Interviewer: The starting design is a nanobody of 125 residues, and its target is an ASCH domain-containing protein, or possibly one domain of it, from an Altiarchaeales archaeon.

Target: MTEKRKRLNFRKKYGKKILEGKKTATIRLGRIEKYRVGDLVDIYAGDEKIATAVISKVKHLTFSQLTREDARKDGFKSKSELKRALKRIYKKDFKSDSEITQIEFFLDKSSNE

Starting nanobody: QVQLVETGGGLVQAGGSLRLSCAASGRNLNTLTYAWFRQAPGTEREFVALILSDGNTGYADSVKGRFVISRDNDKNMAYLQMNSLKSEDTAIYYCGAVRRPRGRSLRPAGAYDYWGQGTQVTVSS

Structure prediction before any mutation:
Amino acid sequence: MTEKRKRLNFRKKYGKKILEGKKTATIRLGRIEKYRVGDLVDIYAGDEKIATAVISKVKHLTFSQLTREDARKDGFKSKSELKRALKRIYKKDFKSDSEITQIEFFLDKSSNE
Amino acid sequence: QVQLVETGGGLVQAGGSLRLSCAASGRNLNTLTYAWFRQAPGTEREFVALILSDGNTGYADSVKGRFVISRDNDKNMAYLQMNSLKSEDTAIYYCGAVRRPRGRSLRPAGAYDYWGQGTQVTVSS
């Protein structure tokens, strides 16, 4: 049985940061278990596939446990900036003690077209 | 060129522990991704665990929480600590490695360019 290639979907505005290497991580609300270290995934910004990537880190934690370095990997200058972005996306479902899944990835060289 | 040699296999009772070692020799060994695979008779090699050059790890669901992969770049070693062993863990364990982890999934055995000869682990009940 052939498995479907997994996807990571992003808002269109993050596509440039991803392609430039300024965003190498993403935060998802909840415990997301379908992504595993070593998986190859398609990266979408909006409706467009912009790259492929290999998952390099999957961590389940609360937002309060993230560091400033985690925010920088996610493409933000500070943890406060990341928090505001998450609140805008998830609204009242997001709290500082909510369980989140941090996913880190690096772009595949063969997808640089 | 990279050579890999596994050691540490043996016979152990169910519930017991073993630690496998993978010694690497060659050039630019710190850039390697290491993985452990295992093969029981009549089956294909099964992914067990991987460790990236930056230390991030991944595991097969069947061993998560029981096995721990680690590496020592000063000694050019990768290790697999196997705890709470079950009869289902009986297999030949192989160390694999690759320099370029991009371009494909790292979970299939085909992702790896270098292999050791394997070490037998037998878990008795």

How does it sit?

Designer: It leans on two loops, CDR2 and CDR3. In CDR2, L50 and L52 rest on target V37, while L52 and N56 meet the target strand around S56. CDR3 reaches from target R36, G38 and D39 across to target F106 and D108. Numbering runs sequentially along each chain, without an antibody scheme. Every structure and binding effect here is computed, not measured.

Interviewer: The first replacement is L29A, in CDR1, where the leucine has no lasting target contact. Does it reduce affinity?

Designer: No, predicted affinity seems steady. Alanine makes no lasting contact either, so this side chain probably matters little. The starting design remains the running best.

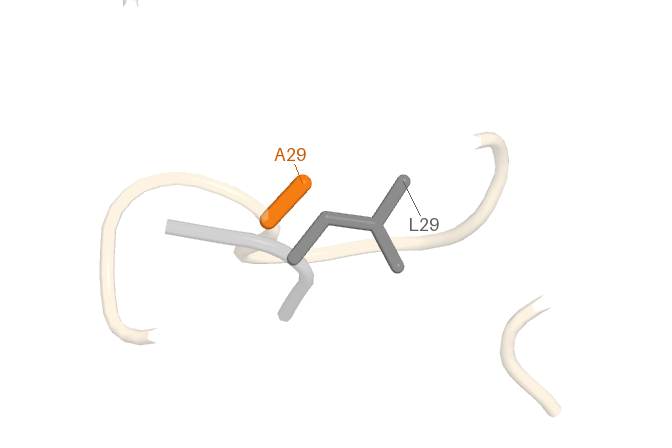
Close-up of L29A, with no target residue near enough to draw; in the close-ups, old side chains are gray, new ones orange and target residues blue. Each close-up shows one of several predicted models, with close polar atoms joined by dashes; the text follows the consensus of the predictions, so the two can differ.

Interviewer: Binder L106, in CDR3, packs against target G38 and V54 and forms a backbone-to-backbone hydrogen bond with G38. Does L106Q undermine what the running best does well?

Designer: Yes, it is predicted to undermine it badly, and no reliable pose emerges. Glutamine could offer the same backbone bond, so the likely problem is a polar amide replacing a hydrophobic side chain.

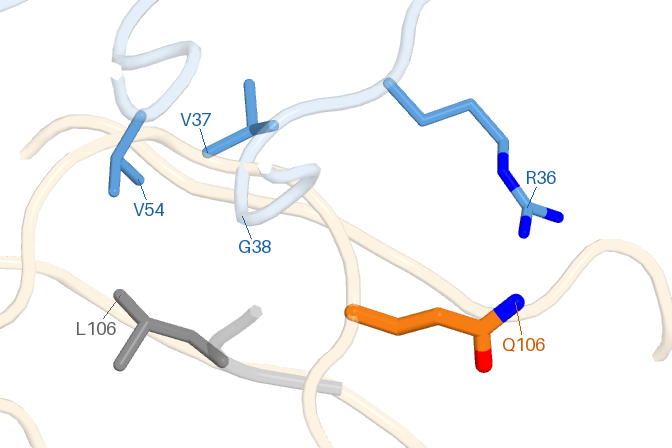
Close-up of L106Q laid onto the earlier design's pose, with target R36, V37, G38 and V54.

Interviewer: Take S53F, R102M and G103H together. In CDR2, S53 has no stable contact. In CDR3, R102 grazes target D108, and the G103 backbone hydrogen-bonds to it. Do they give better affinity?

Designer: Yes, better predicted affinity, and this becomes the running best. F53 and M102 both pack against target F106, plausibly giving its aromatic ring nonpolar cover. H103 rests on target D108, while binder S105 loses a hydrogen bond to the target G38 backbone. This variant alone cannot assign the credit.

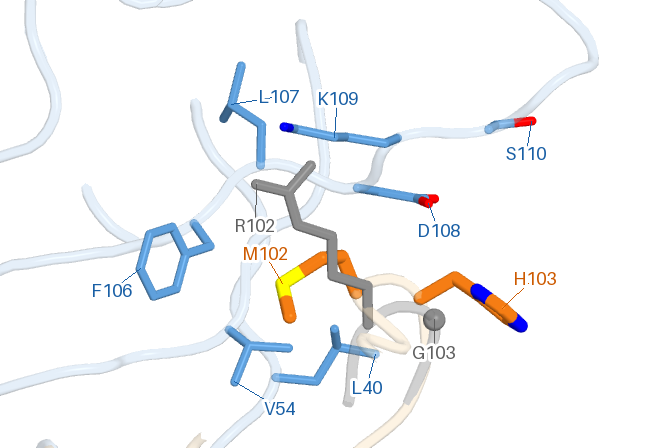
Close-up of R102M and G103H, with target residues including F106 and D108.

Interviewer: Binder N56, in CDR2, lies against target S56 and K57 and hydrogen-bonds to the S56 backbone. Does N56A reduce affinity?

Designer: Yes, predicted affinity falls sharply, with no dependable pose. Alanine is probably too short to cover that strand, and it has no side-chain amide to bond with.

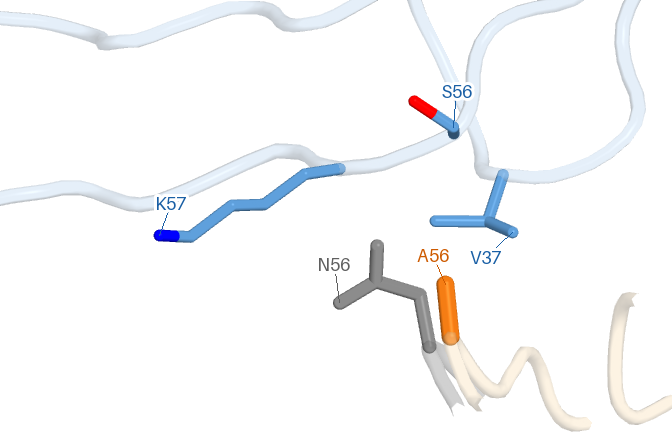
Close-up of N56A, with target V37, S56 and K57.

Interviewer: H103G returns glycine to the CDR3 position where histidine rests on target D108. Does that undermine the running best?

Designer: No, the prediction builds on it. The G103 backbone bond to target D108 returns, as does the bond from binder S105 to target G38. Glycine's flexibility may let the loop settle. The histidine was evidently a drag, and the new running best keeps just S53F and R102M.

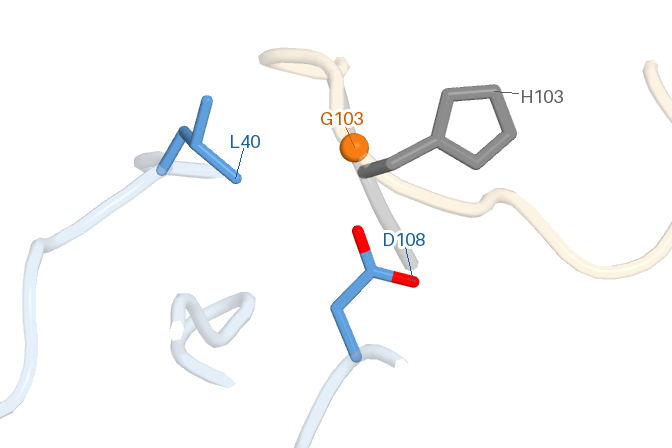
Close-up of H103G, with target L40 and D108.

Interviewer: Binder R104, in CDR3, only brushes target L40 and V54. Does R104Y give better affinity?

Designer: No, poorer predicted affinity. Tyrosine brushes the same residues just as lightly, so the contacts do not explain the decline.

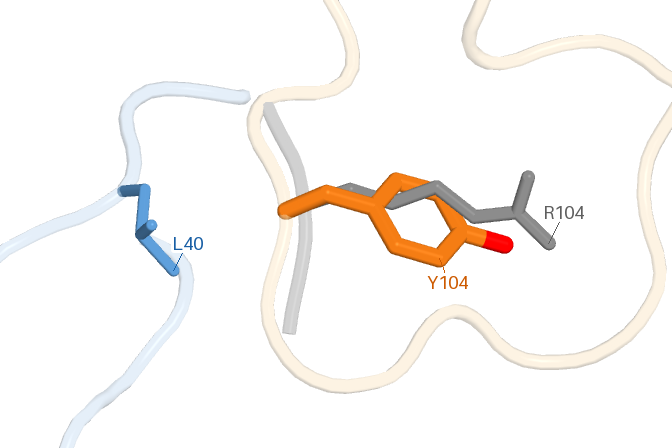
Close-up of R104Y, with target L40.

Interviewer: Binder D54, in CDR2, packs against target F106. Does D54Y reduce affinity?

Designer: Yes, predicted affinity drops steeply, and the model finds no convincing pose. Pairing aromatic rings can be favorable, but tyrosine may crowd this spot or disturb a turn that suits a small aspartate.

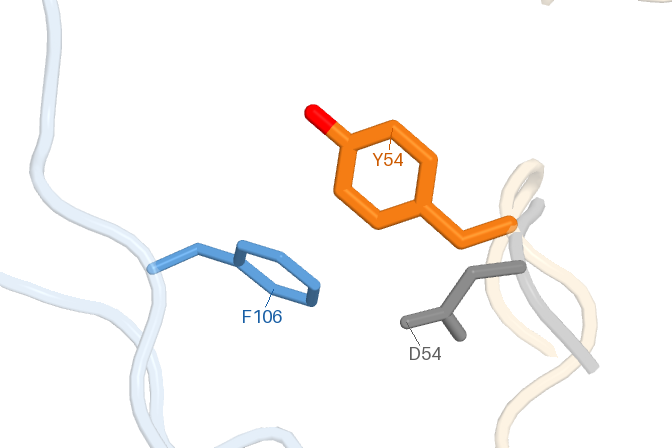
Close-up of D54Y, with target F106.

Interviewer: R104W puts tryptophan where the binder's arginine skims target L40 and V54. Does it undermine the running best?

Designer: Yes, in the prediction it does. Tryptophan also merely skims them. Neither aromatic finds real packing here, and arginine's charge or flexibility may help in ways the contacts do not show.

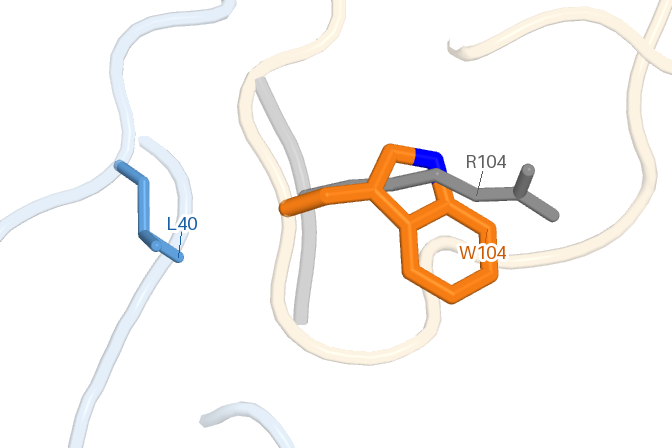
Close-up of R104W, with target L40.

Interviewer: Consider L52F, D54P and G58N, all in CDR2. L52 rests on target S56, D54 rests on target F106, and G58 grazes target V37. Do they give better affinity?

Designer: No, far poorer predicted affinity, without a trustworthy pose. Added bulk at 52 or 58, or proline's restricted backbone at 54, could distort the loop. No single replacement can be blamed.

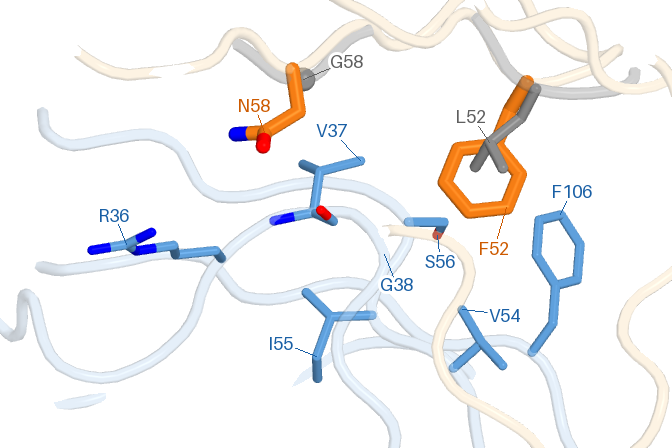
Close-up of L52F and G58N, with target residues including V37, S56 and F106.

Interviewer: Binder P108, in CDR3, makes no persistent target contact. Does P108L reduce affinity?

Designer: No, predicted affinity seems to increase, so P108L joins the running best. The leucine has no persistent contact either, but binder L50 gains packing on target V37, while binder D54 leaves target F106. The effect looks indirect, perhaps from freeing the CDR3 backbone.

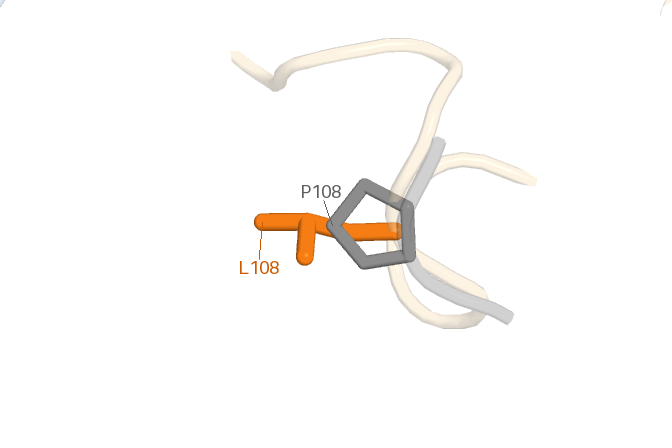
Close-up of P108L, with no target residue near enough to draw.

Interviewer: Binder F53, in CDR2, lies against target F106. Does F53T undermine the running best?

Designer: No, it is predicted to keep pace, although threonine loses that contact. The ring seems dispensable in this setting, which hints that R102M mattered more in the earlier gain. The running best retains F53.

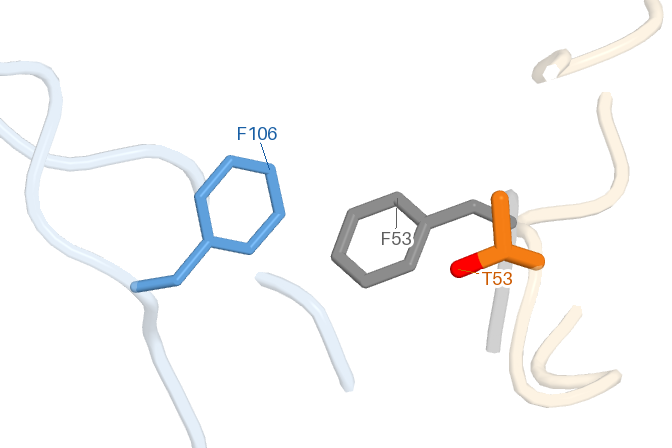
Close-up of F53T, with target F106.

Interviewer: Binder L50, in CDR2, packs against target V37. Does L50S give better affinity?

Designer: No, poorer predicted affinity. Serine loses the contact, and binder R107 loses its hydrogen bond to the V37 backbone. A small polar side chain probably leaves the hydrophobic valine poorly covered.

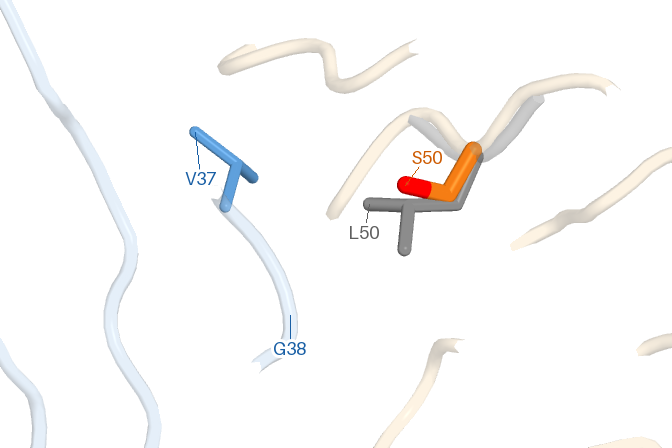
Close-up of L50S, with target V37 and G38.

Interviewer: Binder L106 still packs on target G38 and bonds to its backbone. Does L106E reduce affinity?

Designer: Yes, predicted affinity decreases greatly. The backbone bond survives, but the packing on G38 goes, as does that of binder L50 on target V37. Since neutral glutamine also fares badly, the shared cause is probably the loss of leucine's nonpolar surface.

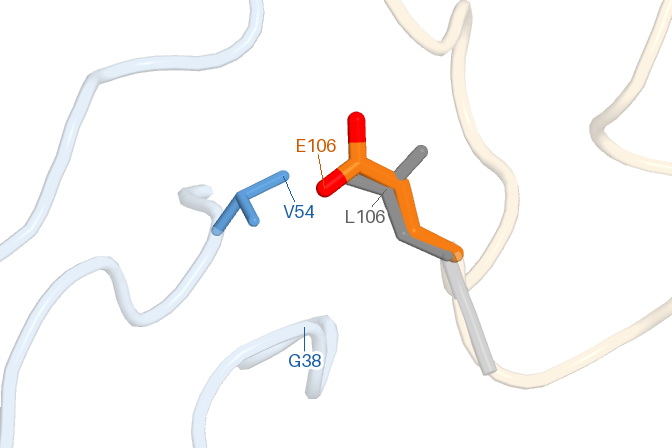
Close-up of L106E, with target G38 and V54.

Interviewer: Now combine L52W in CDR2 with R100M and G103M in CDR3. L52 contacts target V37 and S56, R100 brushes target K109 and S110, and the G103 backbone bonds to target D108. Do they undermine the running best?

Designer: Yes, severely in the prediction, which yields no credible pose. Tryptophan may be too bulky, and methionine may hinder position 103 as histidine seems to, but their effects cannot be separated from each other or from R100M.

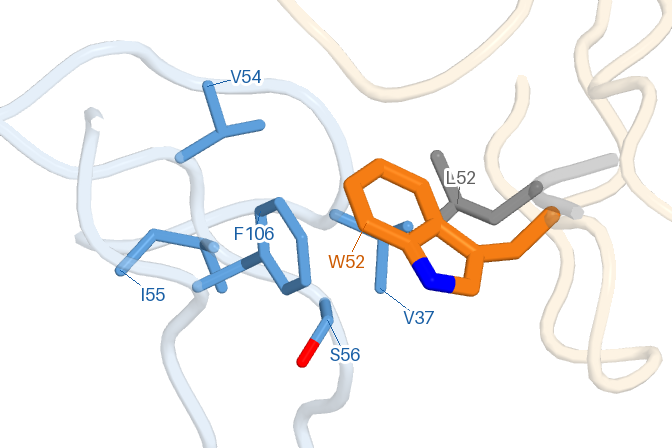
Close-up of L52W, with target residues including V37, S56 and F106.

Interviewer: Binder R107, in CDR3, forms a salt bridge with target D39 and a hydrogen bond to the target V37 backbone. It also packs against target R36, close to that positive charge. Does R107L give better affinity?

Designer: Yes, better predicted affinity, making it the running best. Leucine keeps the packing on R36 and gives up the polar bonds, so relief from charge repulsion may outweigh them. Binder R100 and M102 gain packing on target F106, and binder P101 shifts from target V54 to S110. Binder N56 loses its hydrogen bond to target S56.

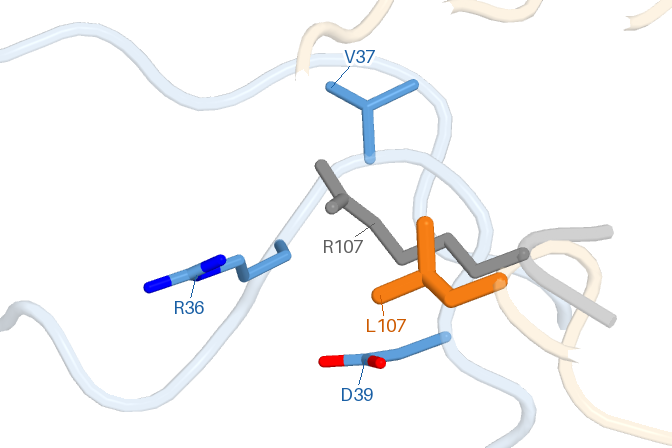
Close-up of R107L, with target R36, V37 and D39.

Interviewer: Binder S105, in CDR3, now lightly touches target G38, D39 and L40. Does S105P reduce affinity?

Designer: Yes, predicted affinity decreases sharply. Proline packs on target L40, binder L52 and L107 gain packing on target V37 and G38 respectively, and the N56 bond returns. However, binder R100 leaves target F106, and binder P101 leaves target D108 and S110. The rigid proline may pull CDR3 off that patch.

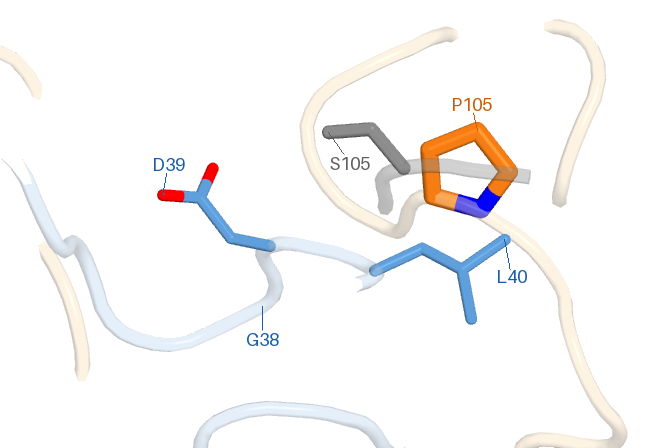
Close-up of S105P, with target G38, D39 and L40.

Interviewer: Binder R100, in CDR3, rests on target F106. Does R100L undermine the running best?

Designer: Yes, it is predicted to undermine it. Leucine makes no lasting contact, and binder L52 and M102 also come away from target F106. The N56 bond returns and binder L107 meets target G38, apparently without compensating. Arginine's reach, or its affinity for aromatic rings, may hold this cluster together.

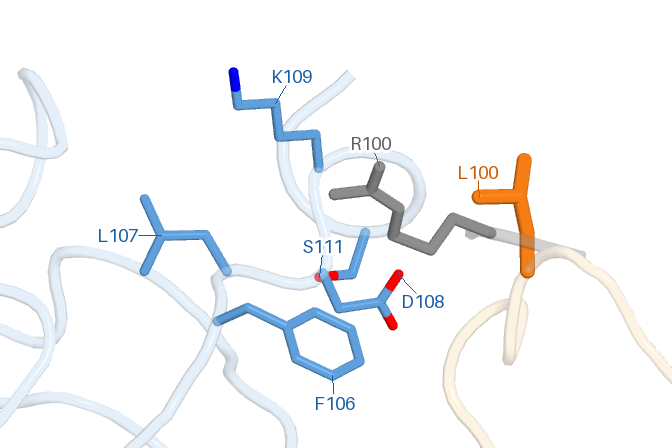
Close-up of R100L, with target residues including F106, D108 and K109.

Interviewer: Which design comes out best overall?

Designer: The one carrying S53F, R102M, R107L and P108L. It is predicted to bind far better than the start, with a confidently modelled interface.

Final nanobody: QVQLVETGGGLVQAGGSLRLSCAASGRNLNTLTYAWFRQAPGTEREFVALILFDGNTGYADSVKGRFVISRDNDKNMAYLQMNSLKSEDTAIYYCGAVRRPMGRSLLLAGAYDYWGQGTQVTVSS

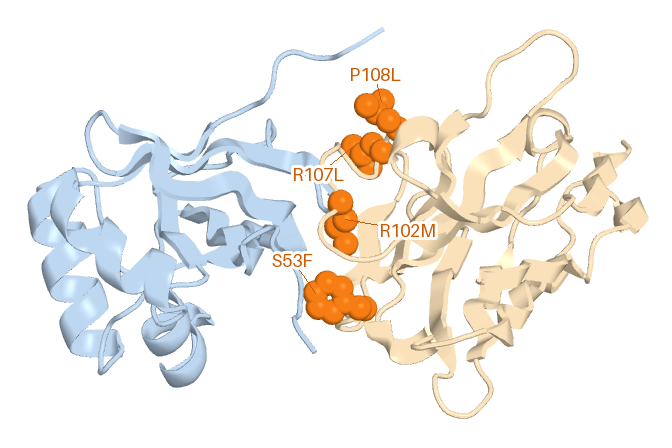
The whole final complex, with the target pale blue, the binder pale orange and side chains that differ from the start as orange spheres.

Interviewer: What does this target want from a binder?

Designer: The predictions favor nonpolar cover along target R36 to G38. Binder L50 sits on V37, and binder L106 both packs on G38 and bonds to its backbone. Against R36, they prefer leucine to arginine at binder 107, while framework D61 supplies a salt bridge.

Around target F106, they favor binder R100 and M102, joined by L52 and an apparently optional F53. Binder P101 rests on target D108 and S110, and the backbones of M102 and G103 bond to D108. Binder N56 covers target S56 and K57, even without its hydrogen bond. Leucine is preferred to proline at binder 108, seemingly indirectly.

They disfavor polar replacements for binder L50 and L106, alanine at 56, leucine at 100, histidine in place of G103, aromatics at 54 and 104, and proline at 105. Larger rings at binder 52 are suspect too, though they appear only alongside other replacements.